# Minibinder against the Klenkia anti-anti-sigma factor: design rounds

Target, anti-anti-sigma factor from Klenkia (possibly one domain of it): MSAALSSAPLRIVVADPVDGVVRVTVTGEVDTVSAGQLRAALTGVAADPAVRGLVVDLTGVPFVAVAGLHPLLEASAAAEAGRRTMRVLAGPAGGVQGLLERAGVLV

Binder, starting design: SSKYLKKISKAVKEEIEEDGSEVILYNKKNKELLSVYVNATIEEYEELGEEHKNIGKIIFKSKKGKEELAELDFLN

Here is the predicted structure of the unmutated complex.
Amino acid sequence: MSAALSSAPLRIVVADPVDGVVRVTVTGEVDTVSAGQLRAALTGVAADPAVRGLVVDLTGVPFVAVAGLHPLLEASAAAEAGRRTMRVLAGPAGGVQGLLERAGVLV
Amino acid sequence: SSKYLKKISKAVKEEIEEDGSEVILYNKKNKELLSVYVNATIEEYEELGEEHKNIGKIIFKSKKGKEELAELDFLN
């Protein structure tokens, strides 16, 4: 049997809003095939007029192919146009853990 | 519109394309849009900037996060 595997399955969880802020948690790899799932989830959140903020949690995503940047950038532009907040949490270097390490909180 | 990749060595370009890079995307006013770990070719980053005209530049950082490896600027 071939040992070659393409990517980990993408999983997206859209949490219920808390104070108008929706957390979208993504795990697995975002690639050309799975980028559509990400776009659909972000578009769905953006379509809800009660949503005033979005947190896209990519800390469970080892990397993002360029195909996944398109929906993130589209969502960012839509949030700016609608005067909503948007944050992207990514990887150890770019996420909360990386921020805490740079601030000297984590050893 | 035009684009400009700051001078980089062939080895750095290969590192970005083969090993991936933390990339920080800034708008034309130098405000951070997003920061993620990405594995893509330089051509794909260039195409991204062609499609999303609000991108002003892309900074490529080492995996350790301490050093800028390269910068791709989107002029005009």
């Amino acid at each position: 049997m071939s040992a070659a595997l393409s990517s980990a399955p993408l999983r997206i969880v859209v949490a219920d809003p808390v104070d108008g802020v929706v957390r979208v948690t993504v795990t697995g790899e975002v690639d050309t095939v799975s980028a559509g799932q990400l776009r659909a989830a972000l578009t769905g959140v953006a379509a809800d007029p009660a949503v005033r903020g979005l947190v896209v949690d990519l800390t469970g995503v080892p990397f993002v192919a360029v195909a996944g940047l398109h929906p993130l950038l589209e969502a960012s532009a839509a949030a700016e146009a609608g005067r909503r907040t948007m944050r992207v949490l990514a990887g150890p270097a770019g996420g909360v853990q990386g921020l805490l390490e740079r601030a000297g909180v984590l050893v | 519109s035009s684009k400009y990749l700051k001078k980089i060595s062939k080895a750095v370009k290969e590192e970005i394309e083969e090993d991936g890079s933390e990339v920080i995307l800034y708008n034309k006013k130098n405000k951070e849009l997003l920061s993620v770990y990405v594995n893509a070719t330089i051509e794909e980053y260039e195409e991204l900037g062609e499609e999303h005209k609000n991108i002003g530049k892309i900074i490529f950082k080492s995996k350790k996060g301490k050093e800028e490896l390269a910068e791709l600027d989107f002029l005009n």

Structures and outcomes alike are computed, not measured: each verdict on binding is a prediction based on how well the modelled interface scores.

1. The first mutation is N39I. Asn39 sits in a loop of the binder and only grazes the target's Phe63, Val64, Ala65 and Val66. N39I likely disfavors complex formation, and by a wide margin, so the working design keeps Asn39. The model finds no bound arrangement it trusts, which leaves no new contacts to read. Ile gives up the polar amide of Asn, and a purely greasy side chain may not suit this spot.

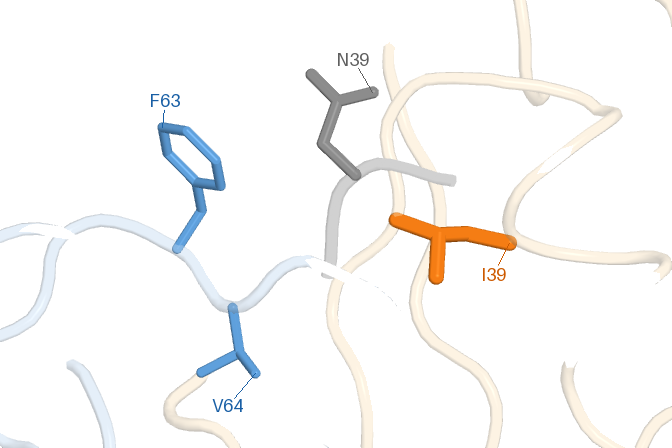
Close-up of N39I, with the old side chain in gray, the new one in orange and the target's Phe63 and Val64 in blue; the variant is laid onto the earlier design's pose. Only one of the repeated predictions is pictured each time, with dashes for its possible hydrogen bonds; the discussion ignores those that don't recur across predictions.

2. This round pairs V38I + E51D. Val38, on the binder's second strand, packs against the target's Leu69; Glu51, on its second helix, lies close to the target's Glu74, a like charge. Predicted scoring of V38I + E51D against the target places it far below the working design, which stays as it was. Again no dependable pose emerges. Ile is larger than Val and may crowd the surface near Leu69, but the pair cannot be separated, and Asp keeps the like charge in any case.

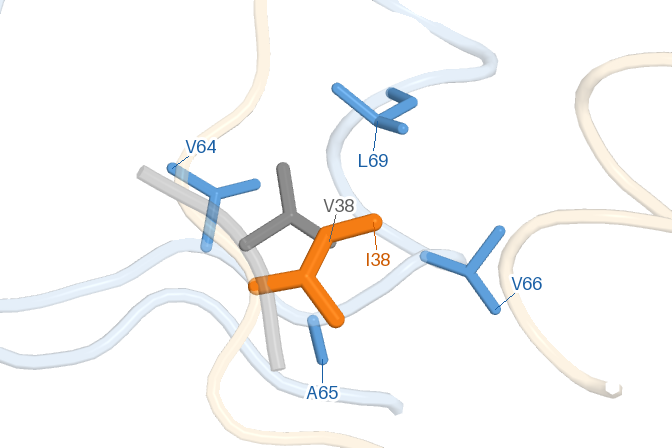
Close-up of V38I, laid onto the earlier design's pose, with the target's Val64, Ala65, Val66 and Leu69.

3. L34I changes the middle of the binder's second strand, where Leu34 packs on the target's Leu72 and Leu73. Once L34I is made, the predicted interaction with the target is severely undermined, and Leu34 stays. The variant has no reliable pose. Leu and Ile match in size and greasiness and differ only in where they branch, so the fit here may depend on side-chain shape.

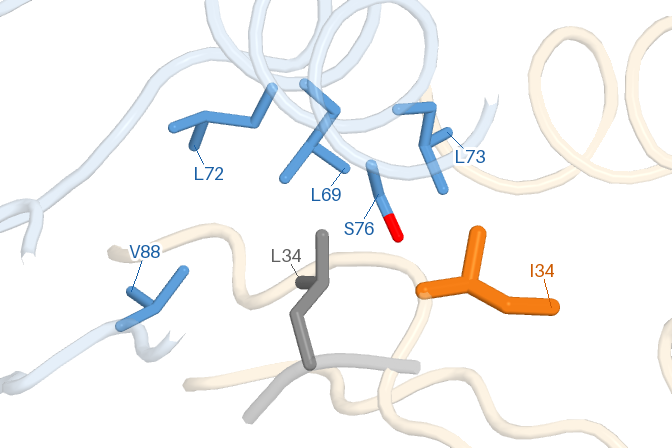
Close-up of L34I, laid onto the earlier design's pose, with the target's Leu69, Leu72, Leu73, Ser76 and Val88.

4. L25I makes the same kind of swap on the binder's first strand, where Leu25 packs on the target's Leu73. In terms of binding the target, L25I presumably makes the binder superior to the working design, so Ile25 is carried forward. Ile25 still packs on Leu73. With the same contact before and after, the contacts do not explain the gain.

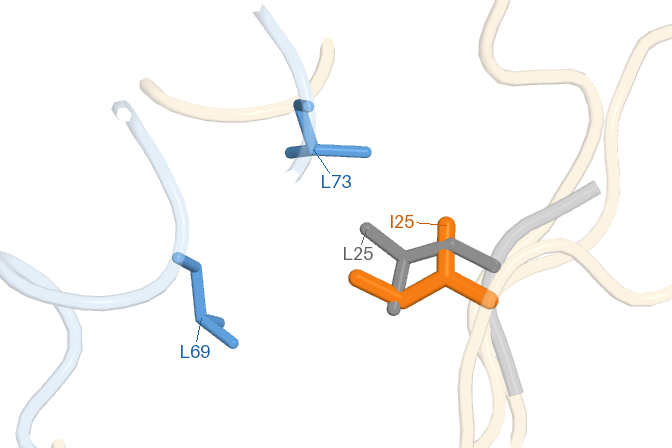
Close-up of L25I with the target's Leu69 and Leu73.

5. The mutations are E22I + V36E. The binder's Glu22, on strand 1, has no steady contact with the target; its Val36, on strand 2, packs on the target's Val64. E22I + V36E likely disfavors complex formation, again strongly, and neither change is kept. No confident complex is modelled. Placing a charged Glu against greasy Val64 is a plausible cost, though E22I may contribute too.

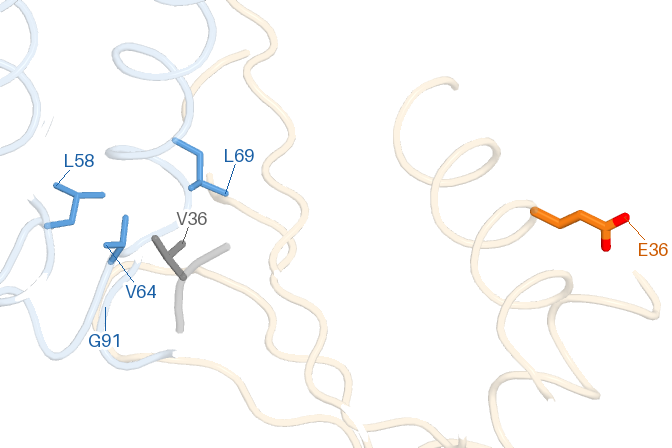
Close-up of V36E, laid onto the earlier design's pose, with the target's Leu58, Val64, Leu69 and Gly91.

6. H52Q alters a binder loop. His52 hydrogen-bonds to the target's His70 and packs on both His70 and Leu73. Predicted scoring of H52Q against the target places it far below the working design, and His52 remains. The model cannot settle on a pose. Gln can still form hydrogen bonds but has no aromatic ring, so the ring may matter here.

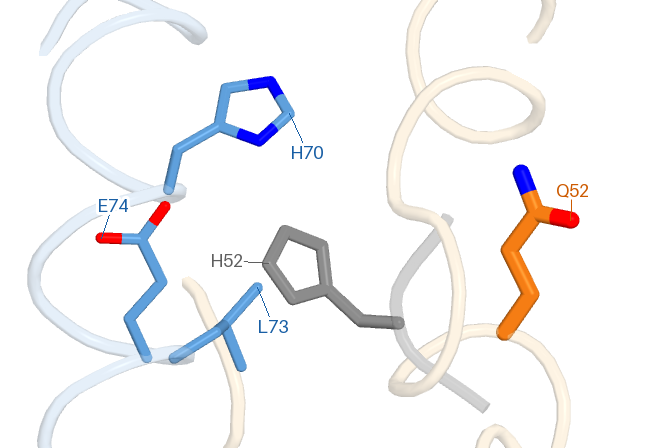
Close-up of H52Q, laid onto the earlier design's pose, with the target's His70, Leu73 and Glu74.

7. L48I + H52V touches two neighboring contact points. Leu48, on the binder's second helix, packs on the target's Leu69, His70 and Leu73; His52 holds its hydrogen bond to His70 and packs on His70 and Leu73. Once L48I + H52V is made, the predicted interaction with the target is heavily undermined, so both original residues stay. No trustworthy pose results. Val cannot replace the side-chain hydrogen bonding of His, which may account for part of the loss; the share due to L48I is unknown.

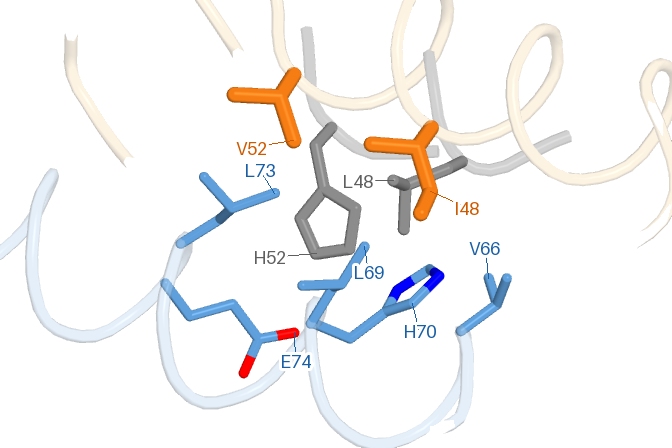
Close-up of L48I + H52V with the target's Val66, Leu69, His70, Leu73 and Glu74.

8. L34I returns, this time with Ile25 in place. In this working design the binder's Leu34 packs on the target's Leu69, Leu72, Leu73 and Val88. In terms of binding the target, L34I presumably makes the binder far inferior to the working design, which keeps Leu34. Once more there is no pose to rely on. The preference for Leu over its isomer holds in both backgrounds, which again suggests sensitivity to shape.

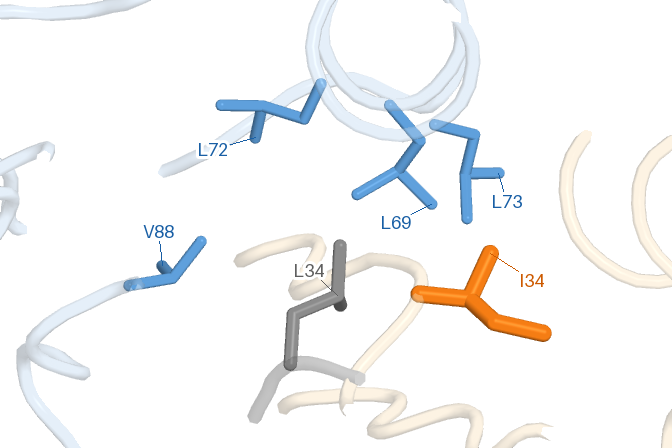
Close-up of L34I, laid onto the earlier design's pose, with the target's Leu69, Leu72, Leu73 and Val88.

9. I25M + A40M introduces two Met residues. The binder's Ile25 packs on the target's Leu73, and its Ala40, in a loop, packs on the target's Val66. I25M + A40M likely disfavors complex formation by a large margin, and both are dropped. The bound arrangement is unresolved. Met is much longer than Ala and may not fit beside Val66, but either mutation could be responsible.

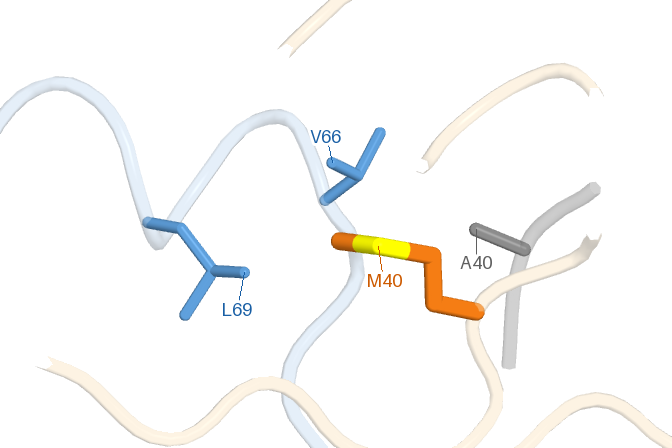
Close-up of A40M, laid onto the earlier design's pose, with the target's Val66 and Leu69.

10. The pair is V23I + H52V. The binder's Val23, on strand 1, has no steady target contact, while His52 hydrogen-bonds to the target's His70 and packs on His70 and Leu73. Predicted scoring of V23I + H52V against the target places it far below the working design, so neither is adopted. Here contacts can be read: Ile23 grazes Leu69, and Val52 keeps Leu73 but loses His70. The binder's Leu33 now packs on Leu73, and its Glu51 packs on His70 and is no longer close to Glu74. These gains do not offset the drop, perhaps because the polar link to His70 is gone.

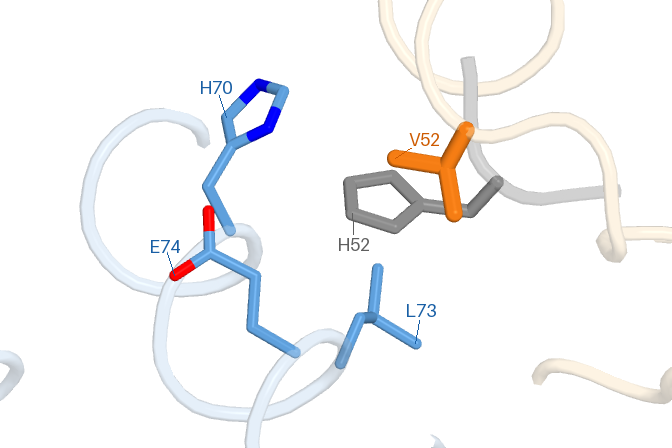
Close-up of H52V with the target's His70, Leu73 and Glu74.

11. E22D + L34A combines a conservative change at Glu22, which has no steady target contact, with a truncation of Leu34, which packs on the target's Leu69, Leu72, Leu73 and Val88. Once E22D + L34A is made, the predicted interaction with the target is profoundly undermined, and the working design is unchanged. No firm pose is found. Ala is too small to fill the space of Leu, a likely loss of greasy contact, although E22D is not tested apart from it.

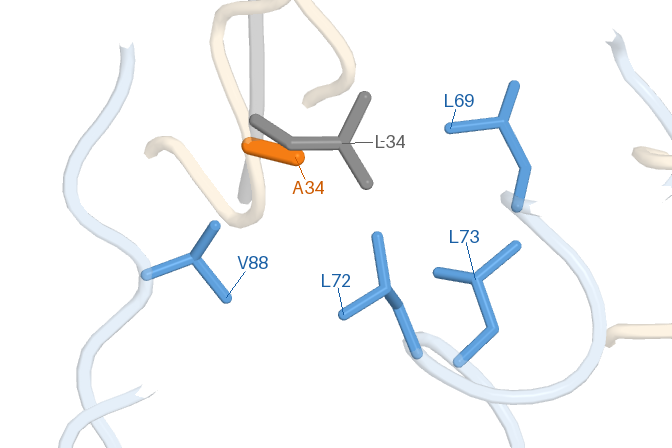
Close-up of L34A with the target's Leu69, Leu72, Leu73 and Val88.

12. H52N replaces the binder's His52, with its hydrogen bond to the target's His70 and its packing on His70 and Leu73, by a smaller polar residue. In terms of binding the target, H52N presumably makes the binder far inferior to the working design, so His52 stays. The modelled complex is not dependable. Asn is polar but smaller and not aromatic, so polarity alone may not be enough.

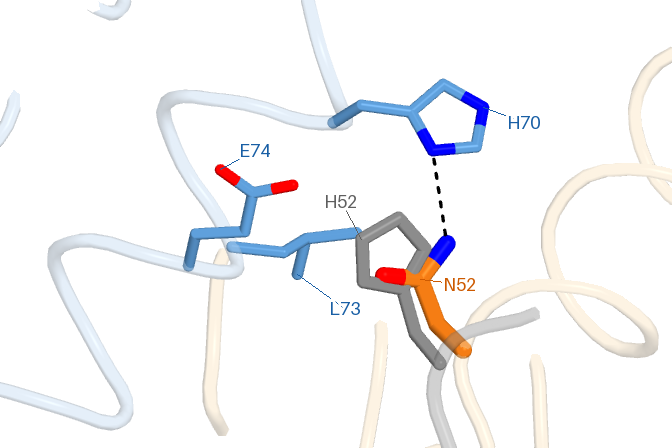
Close-up of H52N with the target's His70, Leu73 and Glu74.

13. V38A + N39R changes two adjacent binder residues: Val38 packs on the target's Leu69, and Asn39 packs on its Phe63. V38A + N39R likely favors complex formation, and both mutations are carried forward. Ala38 only grazes Phe63, Val64 and Leu69. Arg39 packs on Phe63, and its backbone hydrogen-bonds to the backbone of Val64. Elsewhere the binder's Leu33 gains packing on Leu73, Tyr37 on Gly91 and Tyr45 on Leu69. The smaller Ala may let the surfaces sit closer, but the pair shares the credit.

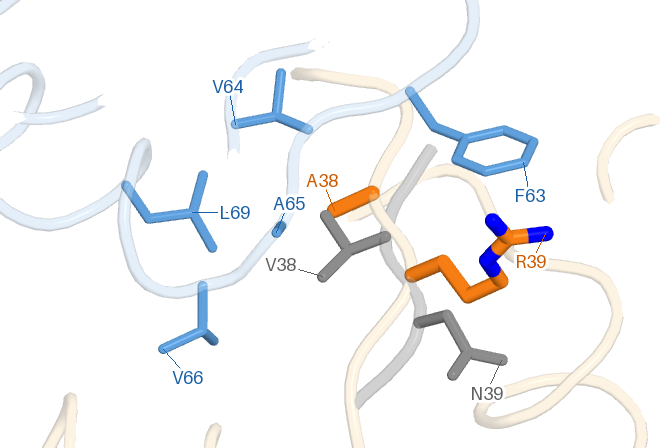
Close-up of V38A + N39R with the target's Phe63, Val64, Ala65, Val66 and Leu69.

14. V36W + R39M is next. The binder's Val36 grazes the target's Leu58, Leu69 and Val88; Arg39 packs on Phe63 and makes the backbone hydrogen bond with Val64. Predicted scoring of V36W + R39M against the target places it far below the working design, so Val36 and Arg39 remain. The pose is not credible enough to interpret. Trp is far bulkier than Val and may not fit, while Met removes the charge of Arg; the two effects cannot be told apart.

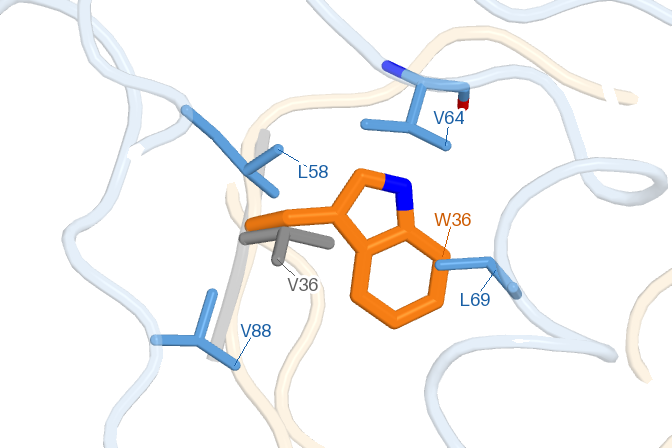
Close-up of V36W, laid onto the earlier design's pose, with the target's Leu58, Val64, Leu69 and Val88.

15. L33I + N54E involves the binder's Leu33, on strand 2, which packs on the target's Leu73, and Asn54, a loop residue without steady target contact. Once L33I + N54E is made, the predicted interaction with the target is strengthened, and both mutations join the working design. Ile33 grazes Leu73 and Ser76, Glu54 grazes Leu73 and Ala77, and the binder's Glu51 loses its packing on His70. These contacts look lighter, not richer, so they do not explain the gain.

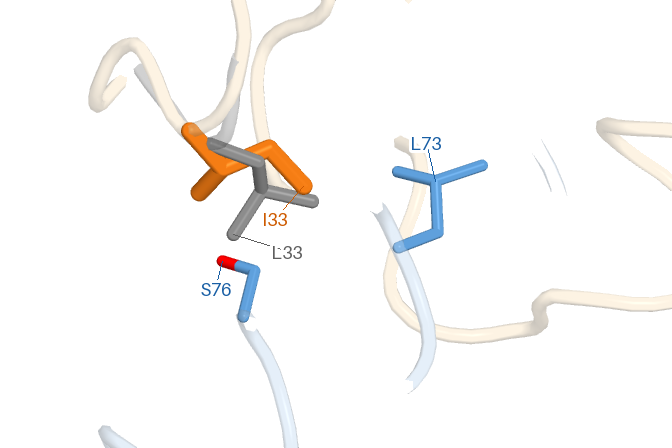
Close-up of L33I with the target's Leu73 and Ser76.

16. S35Y + K63W brings in two large aromatics. The binder's Ser35, on strand 2, grazes the target's Val88 and Ala90; its Lys63, in a loop, packs on the target's Phe63. In terms of binding the target, S35Y + K63W presumably makes the binder far inferior to the working design, and neither is kept. No confident placement is obtained. Tyr is much larger than Ser and may crowd the strand, though K63W could equally be at fault.

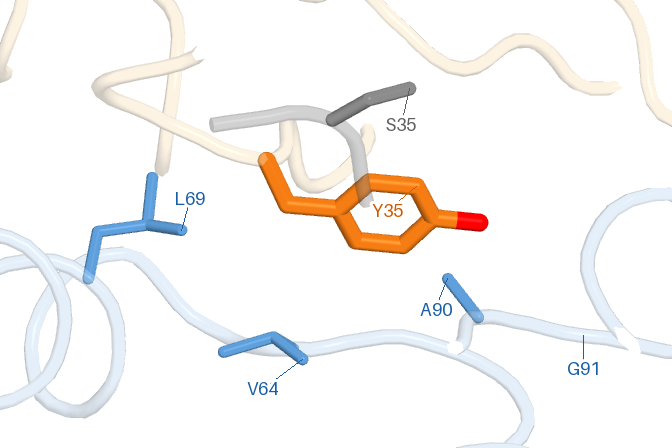
Close-up of S35Y, laid onto the earlier design's pose, with the target's Val64, Leu69, Ala90 and Gly91.

17. K7G + E22R changes two binder residues, Lys7 in a loop and Glu22 on strand 1, neither in steady contact with the target. K7G + E22R likely disfavors complex formation, and sharply, so both are set aside. The model offers no usable pose. Both mutations alter charge, but the contacts do not explain why that should matter so much.

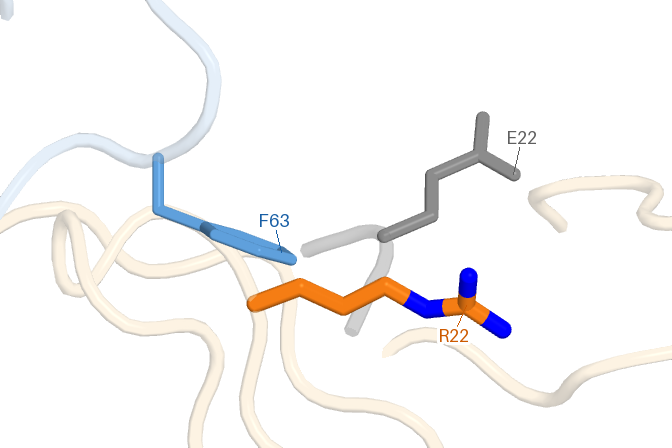
Close-up of E22R, laid onto the earlier design's pose, with the target's Phe63.

18. A38V restores the original Val at binder position 38, where Ala38 grazes the target's Phe63, Val64 and Leu69. Predicted scoring of A38V against the target places it far below the working design, which keeps Ala38. No reliable complex forms in the model. With Arg39 alongside, the extra bulk of Val may no longer be tolerated.

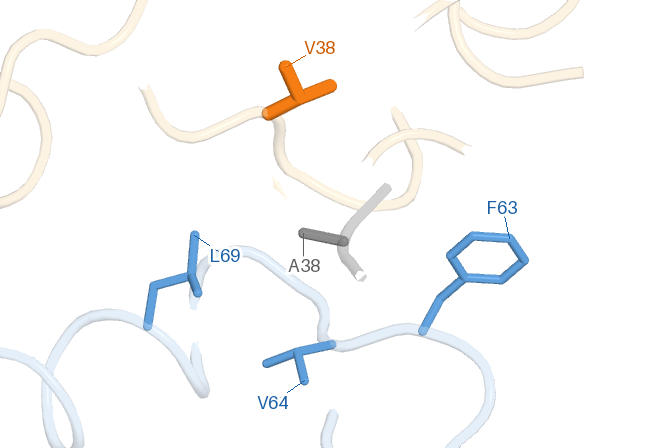
Close-up of A38V, laid onto the earlier design's pose, with the target's Phe63, Val64 and Leu69.

The best design overall is the one from round 15, carrying L25I, L33I, V38A, N39R and N54E. It is predicted to bind far better than the starting design.

Binder, final design: SSKYLKKISKAVKEEIEEDGSEVIIYNKKNKEILSVYARATIEEYEELGEEHKEIGKIIFKSKKGKEELAELDFLN

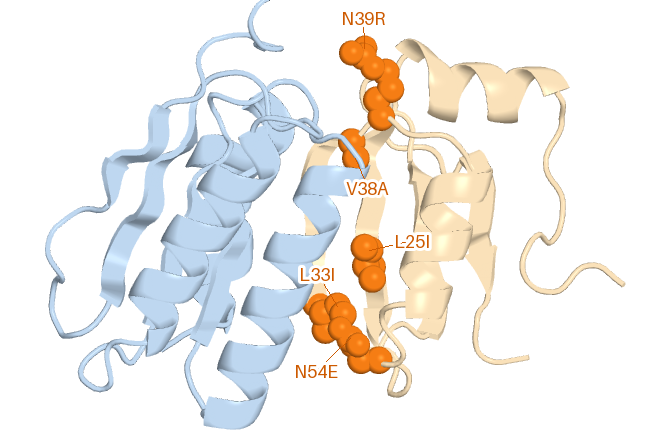
The whole final complex, target in pale blue and binder in pale orange, with the side chains that differ from the start shown as orange spheres.

## What this target wants from a binder

The predictions favor a greasy core built on the target's helix residues Leu69, Leu72 and Leu73. Binder position 34 wants Leu: Ile fails alone in two backgrounds, and Ala fails alongside E22D. Position 25 does better with Ile than Leu, and Met is doubtful. Leu48 also serves this core, though its replacement by Ile was tried only together with H52V.

Next to the core, position 52 favors His, which can both hydrogen-bond to the target's His70 and pack on it. Gln and Asn each fail alone, and Val fails in two pairs, so neither polarity nor greasiness alone seems sufficient.

Around the target's Phe63 and Val64, the predictions favor a small residue at position 38 and a polar or charged one at 39. Ala38 beats Val38 directly once Arg39 is present. Ile39 fails alone, while the benefit of Arg39 is known only together with V38A. Tyr37 supports this edge by packing on Phe63, Gly91 and Pro92 and through a backbone hydrogen bond with Val64, but it was never varied.

Best avoided are swaps between similar greasy residues on the assumption that they are harmless, and a charge or a large aromatic at position 36, though both of those were tried only in pairs. Added bulk at positions 35 and 40 is suspect for the same reason, with the same doubt. Positions without target contact are not automatically free either: every pair that included a change at Glu22 is predicted to fall far behind, for reasons the contacts do not show.